Designing a minibinder against the NudC Nudix domain

This site on the Nudix hydrolase domain of NudC, the NAD-capped RNA hydrolase of Stutzerimonas stutzeri, poses a mixed chemical problem. Aromatic and aliphatic side chains on its strands lie beside loops carrying prolines, charges and exposed backbone. A binder has to cover the greasy surface without leaving buried polar groups unpaired.

Target sequence: PRLSPSMIVLVTRGDELLLARSPRFAPGVYSTLAGYVEPGESVEQCVAREVREEVGVDIHPPQYIASQGWPFPHSLMLGFHAEYAGGEIVPQPEEIEDARWFHIDNLPALPARQSIARYLIELY

Starting minibinder, 73 residues in three helices and a tail loop: SELQRQHDQTAARLRELIKKASGEDREAFKRQLAFFRKSFERNKANLGPEEFAREFRKLMMDVHMNNFFLNNQ

All structures and binding effects here are computed predictions, and none is measured. Swaps always name binder residues, and each design is built on and compared with the current lead, initially the starting sequence.

1. N66Q lengthens a helix 3 asparagine that hydrogen-bonds to target S31 and rests against P111. Relative to the current lead, the swap leaves the predicted association about the same and is not kept. Glutamine retains target P111 but loses the S31 bond, suggesting that this bond is dispensable or compensated elsewhere.

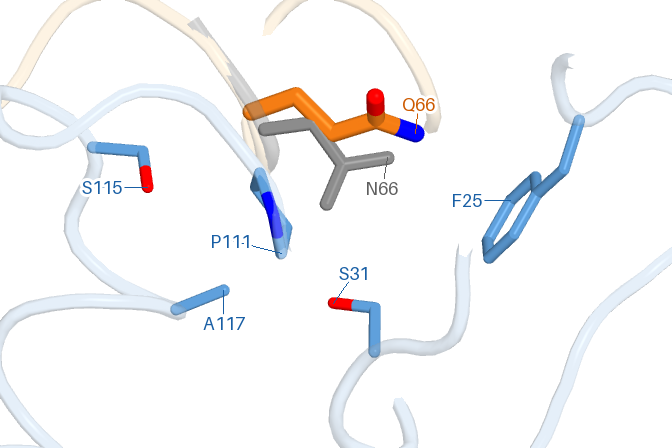
N66Q near target S31 and P111, with the old side chain gray, the new one orange and target residues blue. Throughout, dashed lines are the polar contacts of just the one model drawn; the text goes by what most predictions agree on, which may be fewer bonds.

2. A28I enlarges a helix 2 alanine with no steady target contact, while D62A removes a helix 3 salt bridge to target R24. Here's the deal with this design: it is predicted to bind far better, and becomes the current lead. Binder I28 reaches target A112, and binder A62 sits against target R24 and F25. Binder E55 takes over the salt bridge, and binder F35 meets target F25 and P27. Nonpolar contact probably grows without sacrificing charge pairing, though neither swap can be credited alone.

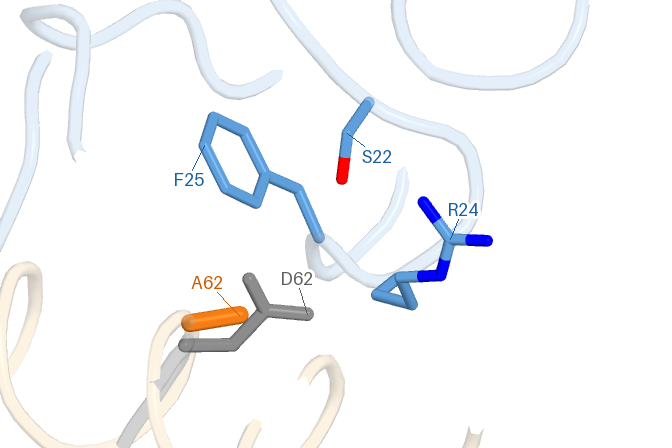
D62A beside target S22, R24 and F25.

3. Q9M changes a helix 1 residue lying against target F72, and M60I a helix 3 residue grazing target W70, F72 and P73. The pair has essentially no effect on predicted binding and is dropped. Binder M9 keeps target F72 and binder I60 settles onto target P73, apparently adding little.

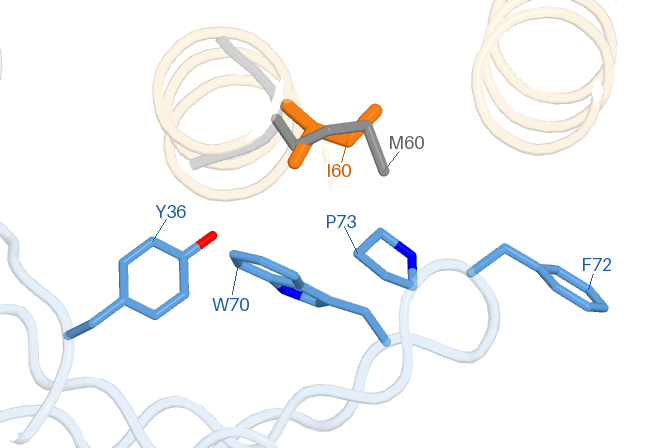
M60I among target Y36, W70, F72 and P73.

4. In helix 3, M61I replaces a methionine covering target A34, G35, Y36 and M77, and N67L an asparagine skimming target A112 and S115. Relative to the current lead, which stays, they weaken the modelled association. Isoleucine touches the same residues and leucine remains peripheral, so the contacts do not explain the loss.

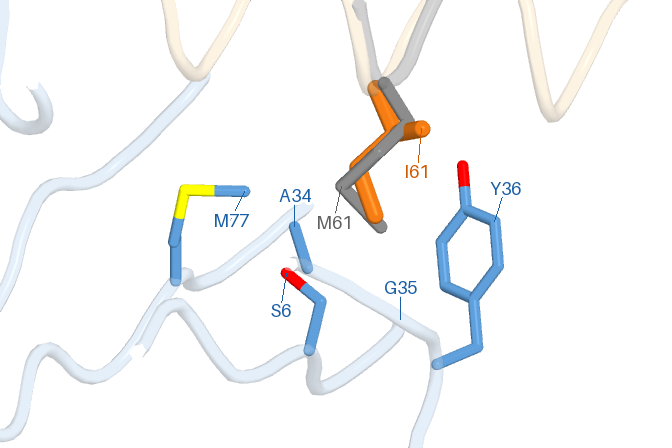
M61I against target A34, G35, Y36 and M77.

5. M65L alters a helix 3 methionine nestled among target I8, F25, A34 and M77, with a backbone bond to A117. This design is predicted to bind worse and is set aside. Leucine keeps the bond but trades side-chain contact with target M77 for A117. Its shorter, branched shape probably fits the pocket less well.

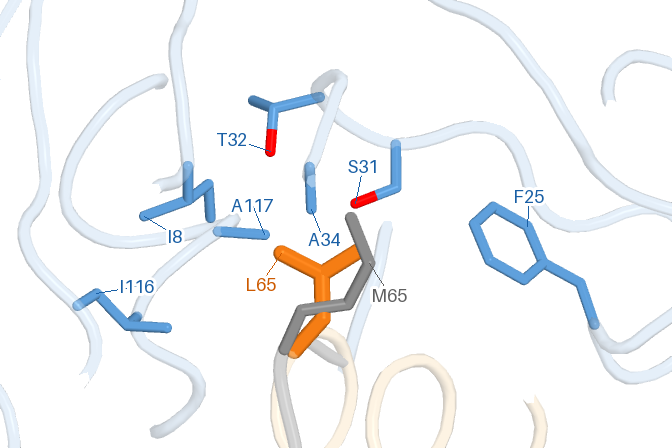
M65L amid target I8, F25, A34 and A117.

6. H64N replaces a helix 3 histidine resting on target W70. F69P replaces a tail phenylalanine that contacts target Q68, S115, I116 and Y119 and bonds through its backbone to Q68 and Q114. Together they greatly improve predicted binding, and both carry forward. Binder N64 only brushes the target, while P69 keeps the bond to target Q68 and leans on Q114, which gains a bond from the backbone of binder N67. Proline may restrict the tail to a favorable shape, although this pair cannot separate the two effects.

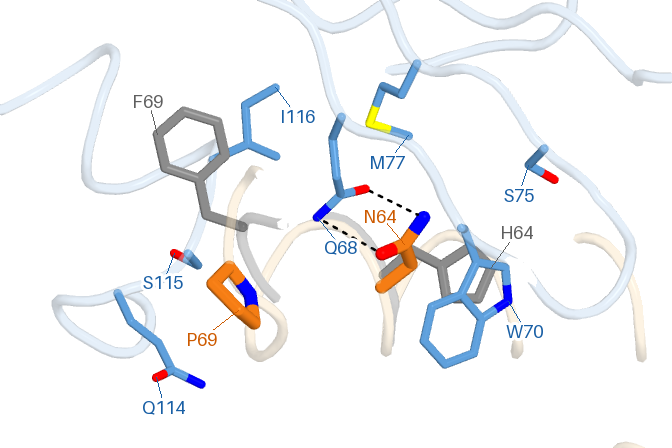
F69P and H64N around target Q68, W70, Q114 and I116.

7. L17V shortens a helix 1 leucine at the fringe of target Q114, and M65R puts a charge where methionine meets target I8, F25, A34 and M77. The computed association is weaker than the current lead's, so neither stays. Arginine keeps those neighbors and bonds to the backbone of target T32, while binder D25 loses its bond to target R113. Burying a charge may cost more than the new bond repays, though V17 could contribute.

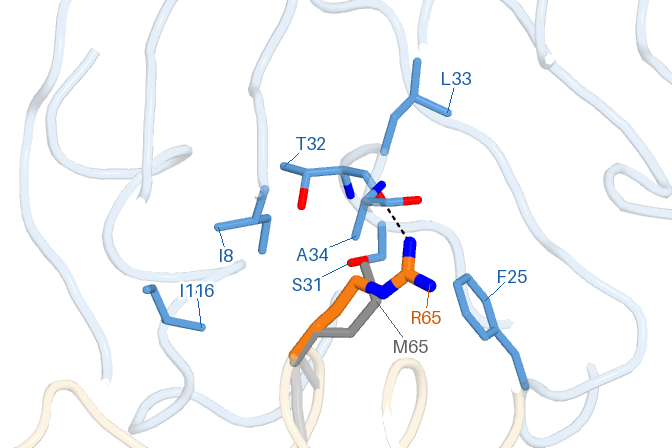
M65R with target I8, F25, T32 and A34.

8. Q32M changes a helix 2 glutamine in glancing contact with target R24 and A26, and Q73M the terminal residue, which has no steady partner. The prediction for this design is worse binding, and the lead stands. Neither methionine gains a firm contact, leaving no clear structural explanation.

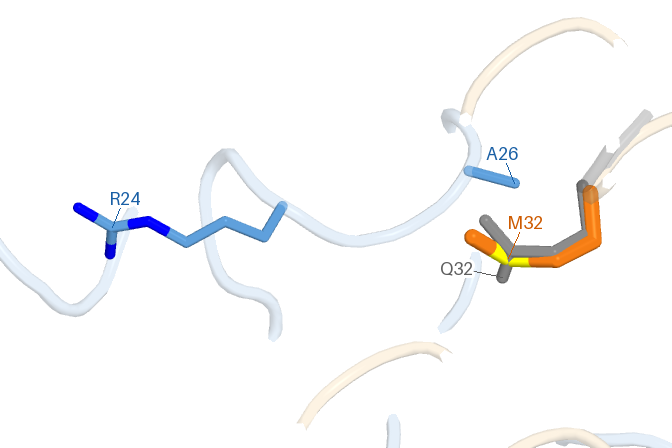
Q32M near target R24 and A26.

9. In helix 1, R5E reverses a charge just within reach of target F72, and R13K replaces an arginine lying on target W70. The swaps leave predicted binding about level and are not retained. Binder E5 has no steady contact, and K13 shifts to target F72, perhaps exchanging one aromatic neighbor for an equivalent one.

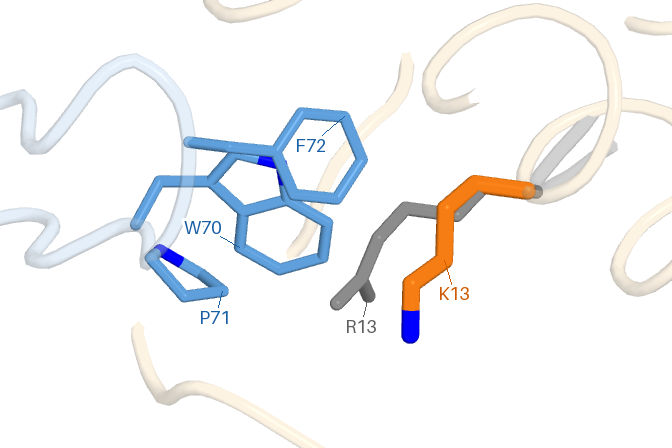
R13K beside target W70, P71 and F72.

10. N67F replaces the helix 3 asparagine whose backbone bonds to target Q114, and N72I a tail residue grazing target G69, W70 and P71. Against the current lead, they weaken the predicted association and are discarded. The backbone bond survives and isoleucine engages its neighbors more closely, but binder I28 loses target A112. The added bulk may disturb how helix 2 sits.

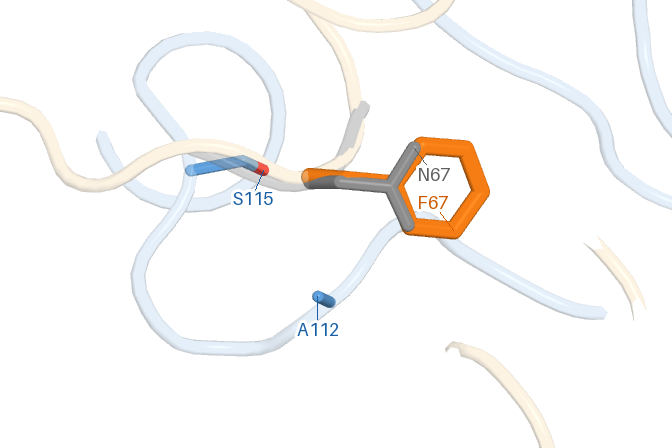
N67F near target A112 and S115.

11. N64H restores histidine where asparagine lightly touches target Q68 and W70. Here the design is expected to bind about the same, so N64 stays. Histidine rests on target W70 and makes a backbone bond to Q68. Since either residue serves, the large gain in design 6 most likely belongs to F69P.

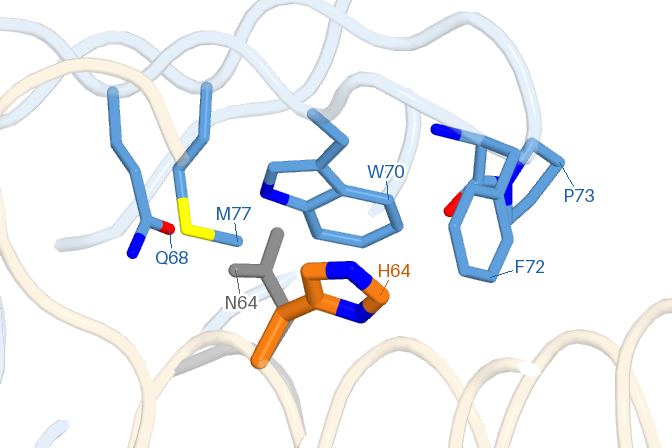
N64H with target Q68, W70 and M77.

12. I28V trims the helix 2 contact with target A112, and M65F puts a ring among target I8, F25, A34 and M77. The pair weakens modelled binding and is dropped. Phenylalanine keeps the pocket contacts, but valine no longer holds target A112, and binder D25 loses target A112 and R113. Either the shorter valine or the bulkier ring could be loosening helix 2.

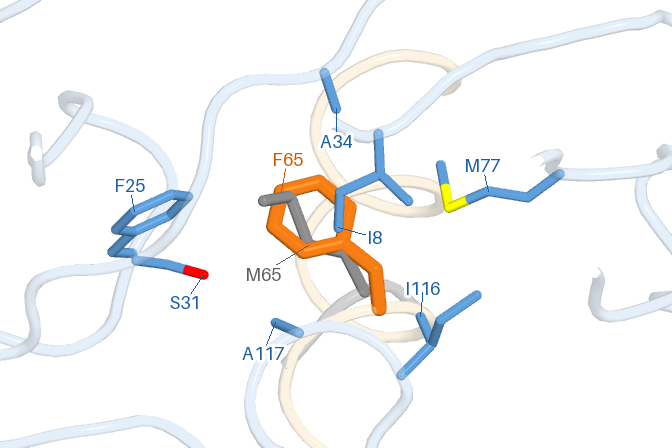
M65F amid target I8, F25, A34 and M77.

13. R57K changes a helix 3 residue that lies against and bonds to target Y36. L70M changes a tail leucine touching target I116 and Y119, with a backbone bond to G69. Relative to the current lead, the predicted association hardly moves, and neither is kept. Both side chains retain their neighbors, which may be what counts, although the bond to target Y36 disappears and the tail's bond moves to target Q114.

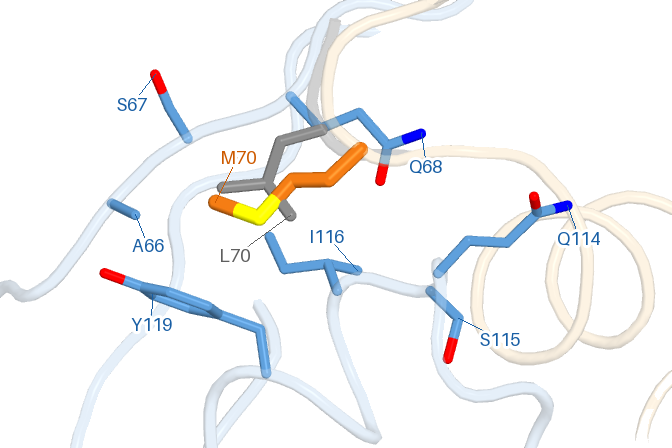
L70M near target Q114, I116 and Y119.

14. D25Y replaces a helix 2 aspartate that contacts target A112 and R113 and bonds to the R113 backbone. L59Y enlarges a helix 3 leucine beside target R24. This design is predicted to bind far worse, and the lead is unchanged. It cannot be placed reliably on the target, so its contacts are unknown. Losing the aspartate's bond or crowding either loop with tyrosine are plausible causes.

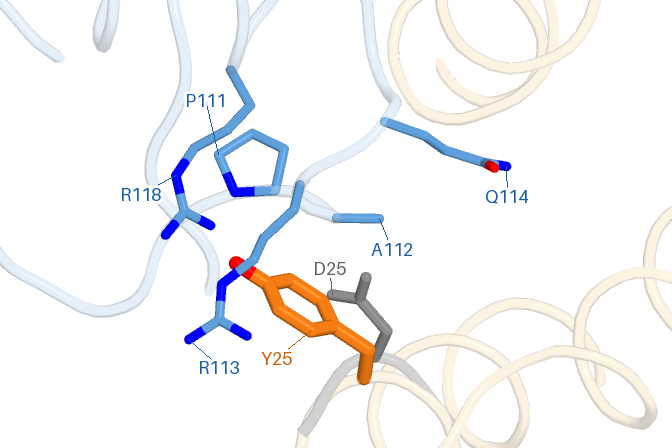
D25Y, laid onto the earlier design's pose, near target A112, R113 and Q114.

15. N64Y enlarges the residue skimming target Q68 and W70, while M65L again alters the methionine among target I8, F25, A34 and M77. The combination weakens predicted binding and is set aside. Tyrosine reaches target W70 and P71, but leucine holds only I8 and M77 and loses the bond to target A117. Given design 5, leucine is the likelier cause.

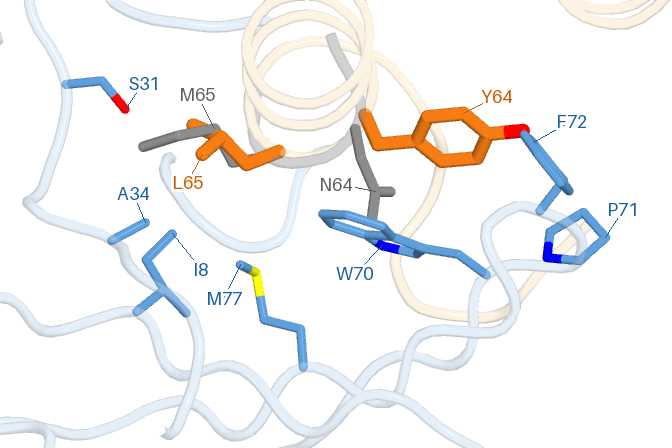
M65L and N64Y with target I8, W70, P71 and M77.

16. Q9R changes the helix 1 neighbor of target F72, and M61R the methionine across target A34, G35, Y36 and M77. The computed association roughly matches that of the current lead, which stays. Both arginines retain these contacts. The long aliphatic stem of binder R61 may stand in for methionine while its charge stays solvated.

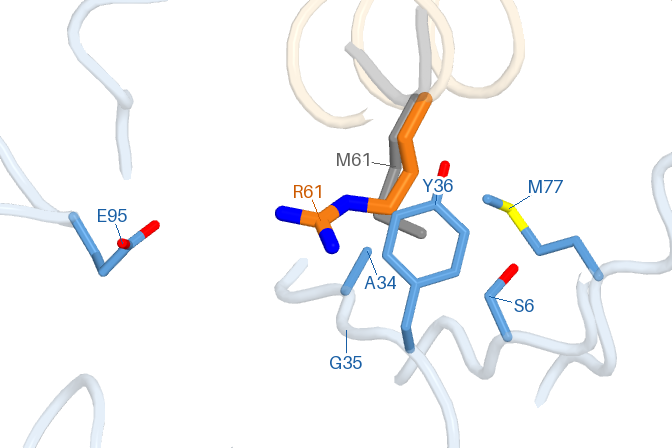
M61R against target A34, Y36, M77 and E95.

17. F35Q replaces a helix 2 ring lying along target R24, F25, A26 and P27. The swap improves predicted binding and is kept. Glutamine stays against target R24 and bonds to the P23 backbone. Binder Q32 now bonds to the backbone of target R24 and A26, and binder R31 touches target A26. This loop seems better served by amides pairing with its backbone than by an aromatic cover.

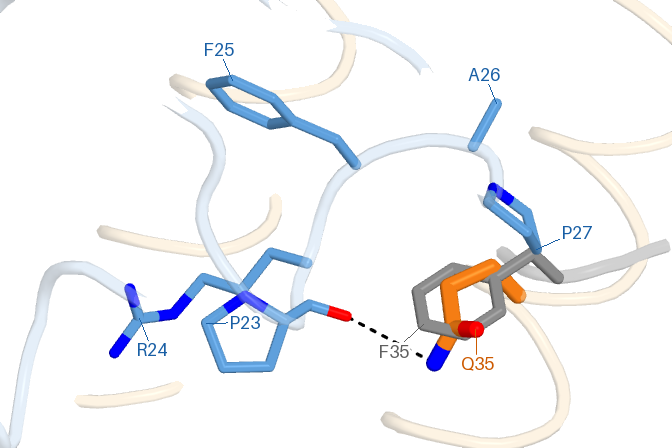
F35Q along target P23, R24, F25, A26 and P27.

The best design overall is design 17, carrying A28I, F35Q, D62A, H64N and F69P. It is predicted to bind far better than the start, with a confidently modelled interface.

Its sequence: SELQRQHDQTAARLRELIKKASGEDREIFKRQLAQFRKSFERNKANLGPEEFAREFRKLMMAVNMNNFPLNNQ

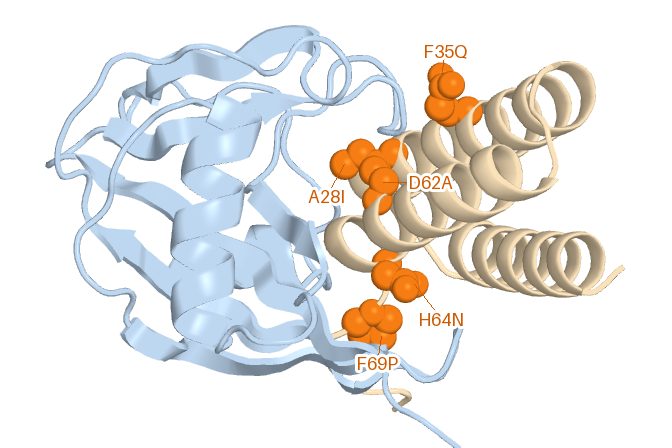
The whole final complex, with the target pale blue, the binder pale orange and side chains that differ from the start as orange spheres.

The predictions favor a binder anchored by helix 3, with methionine at position 65 in the pocket of target I8, F25, A34 and M77. Leucine there is worse on its own, and designs carrying arginine or phenylalanine also lose ground. Binder position 61 appears to suit a long, flexible chain across target A34 to Y36. In the tail, proline is favored at 69, with leucine or methionine at 70 against target I116 and Y119.

For the target's loops, the predictions favor binder I28 against target A112 together with a small A62 beside target R24 and F25, and glutamines at binder 32 and 35 to pair with exposed backbone. Binder D25 is best kept for its bond to target R113, while binder positions 9, 13, 57, 60, 64 and 66 tolerate some change. The main thing to avoid is the tyrosine pair at 25 and 59. Large hydrophobic residues at 67 also look unfavorable, though that evidence comes only from paired swaps.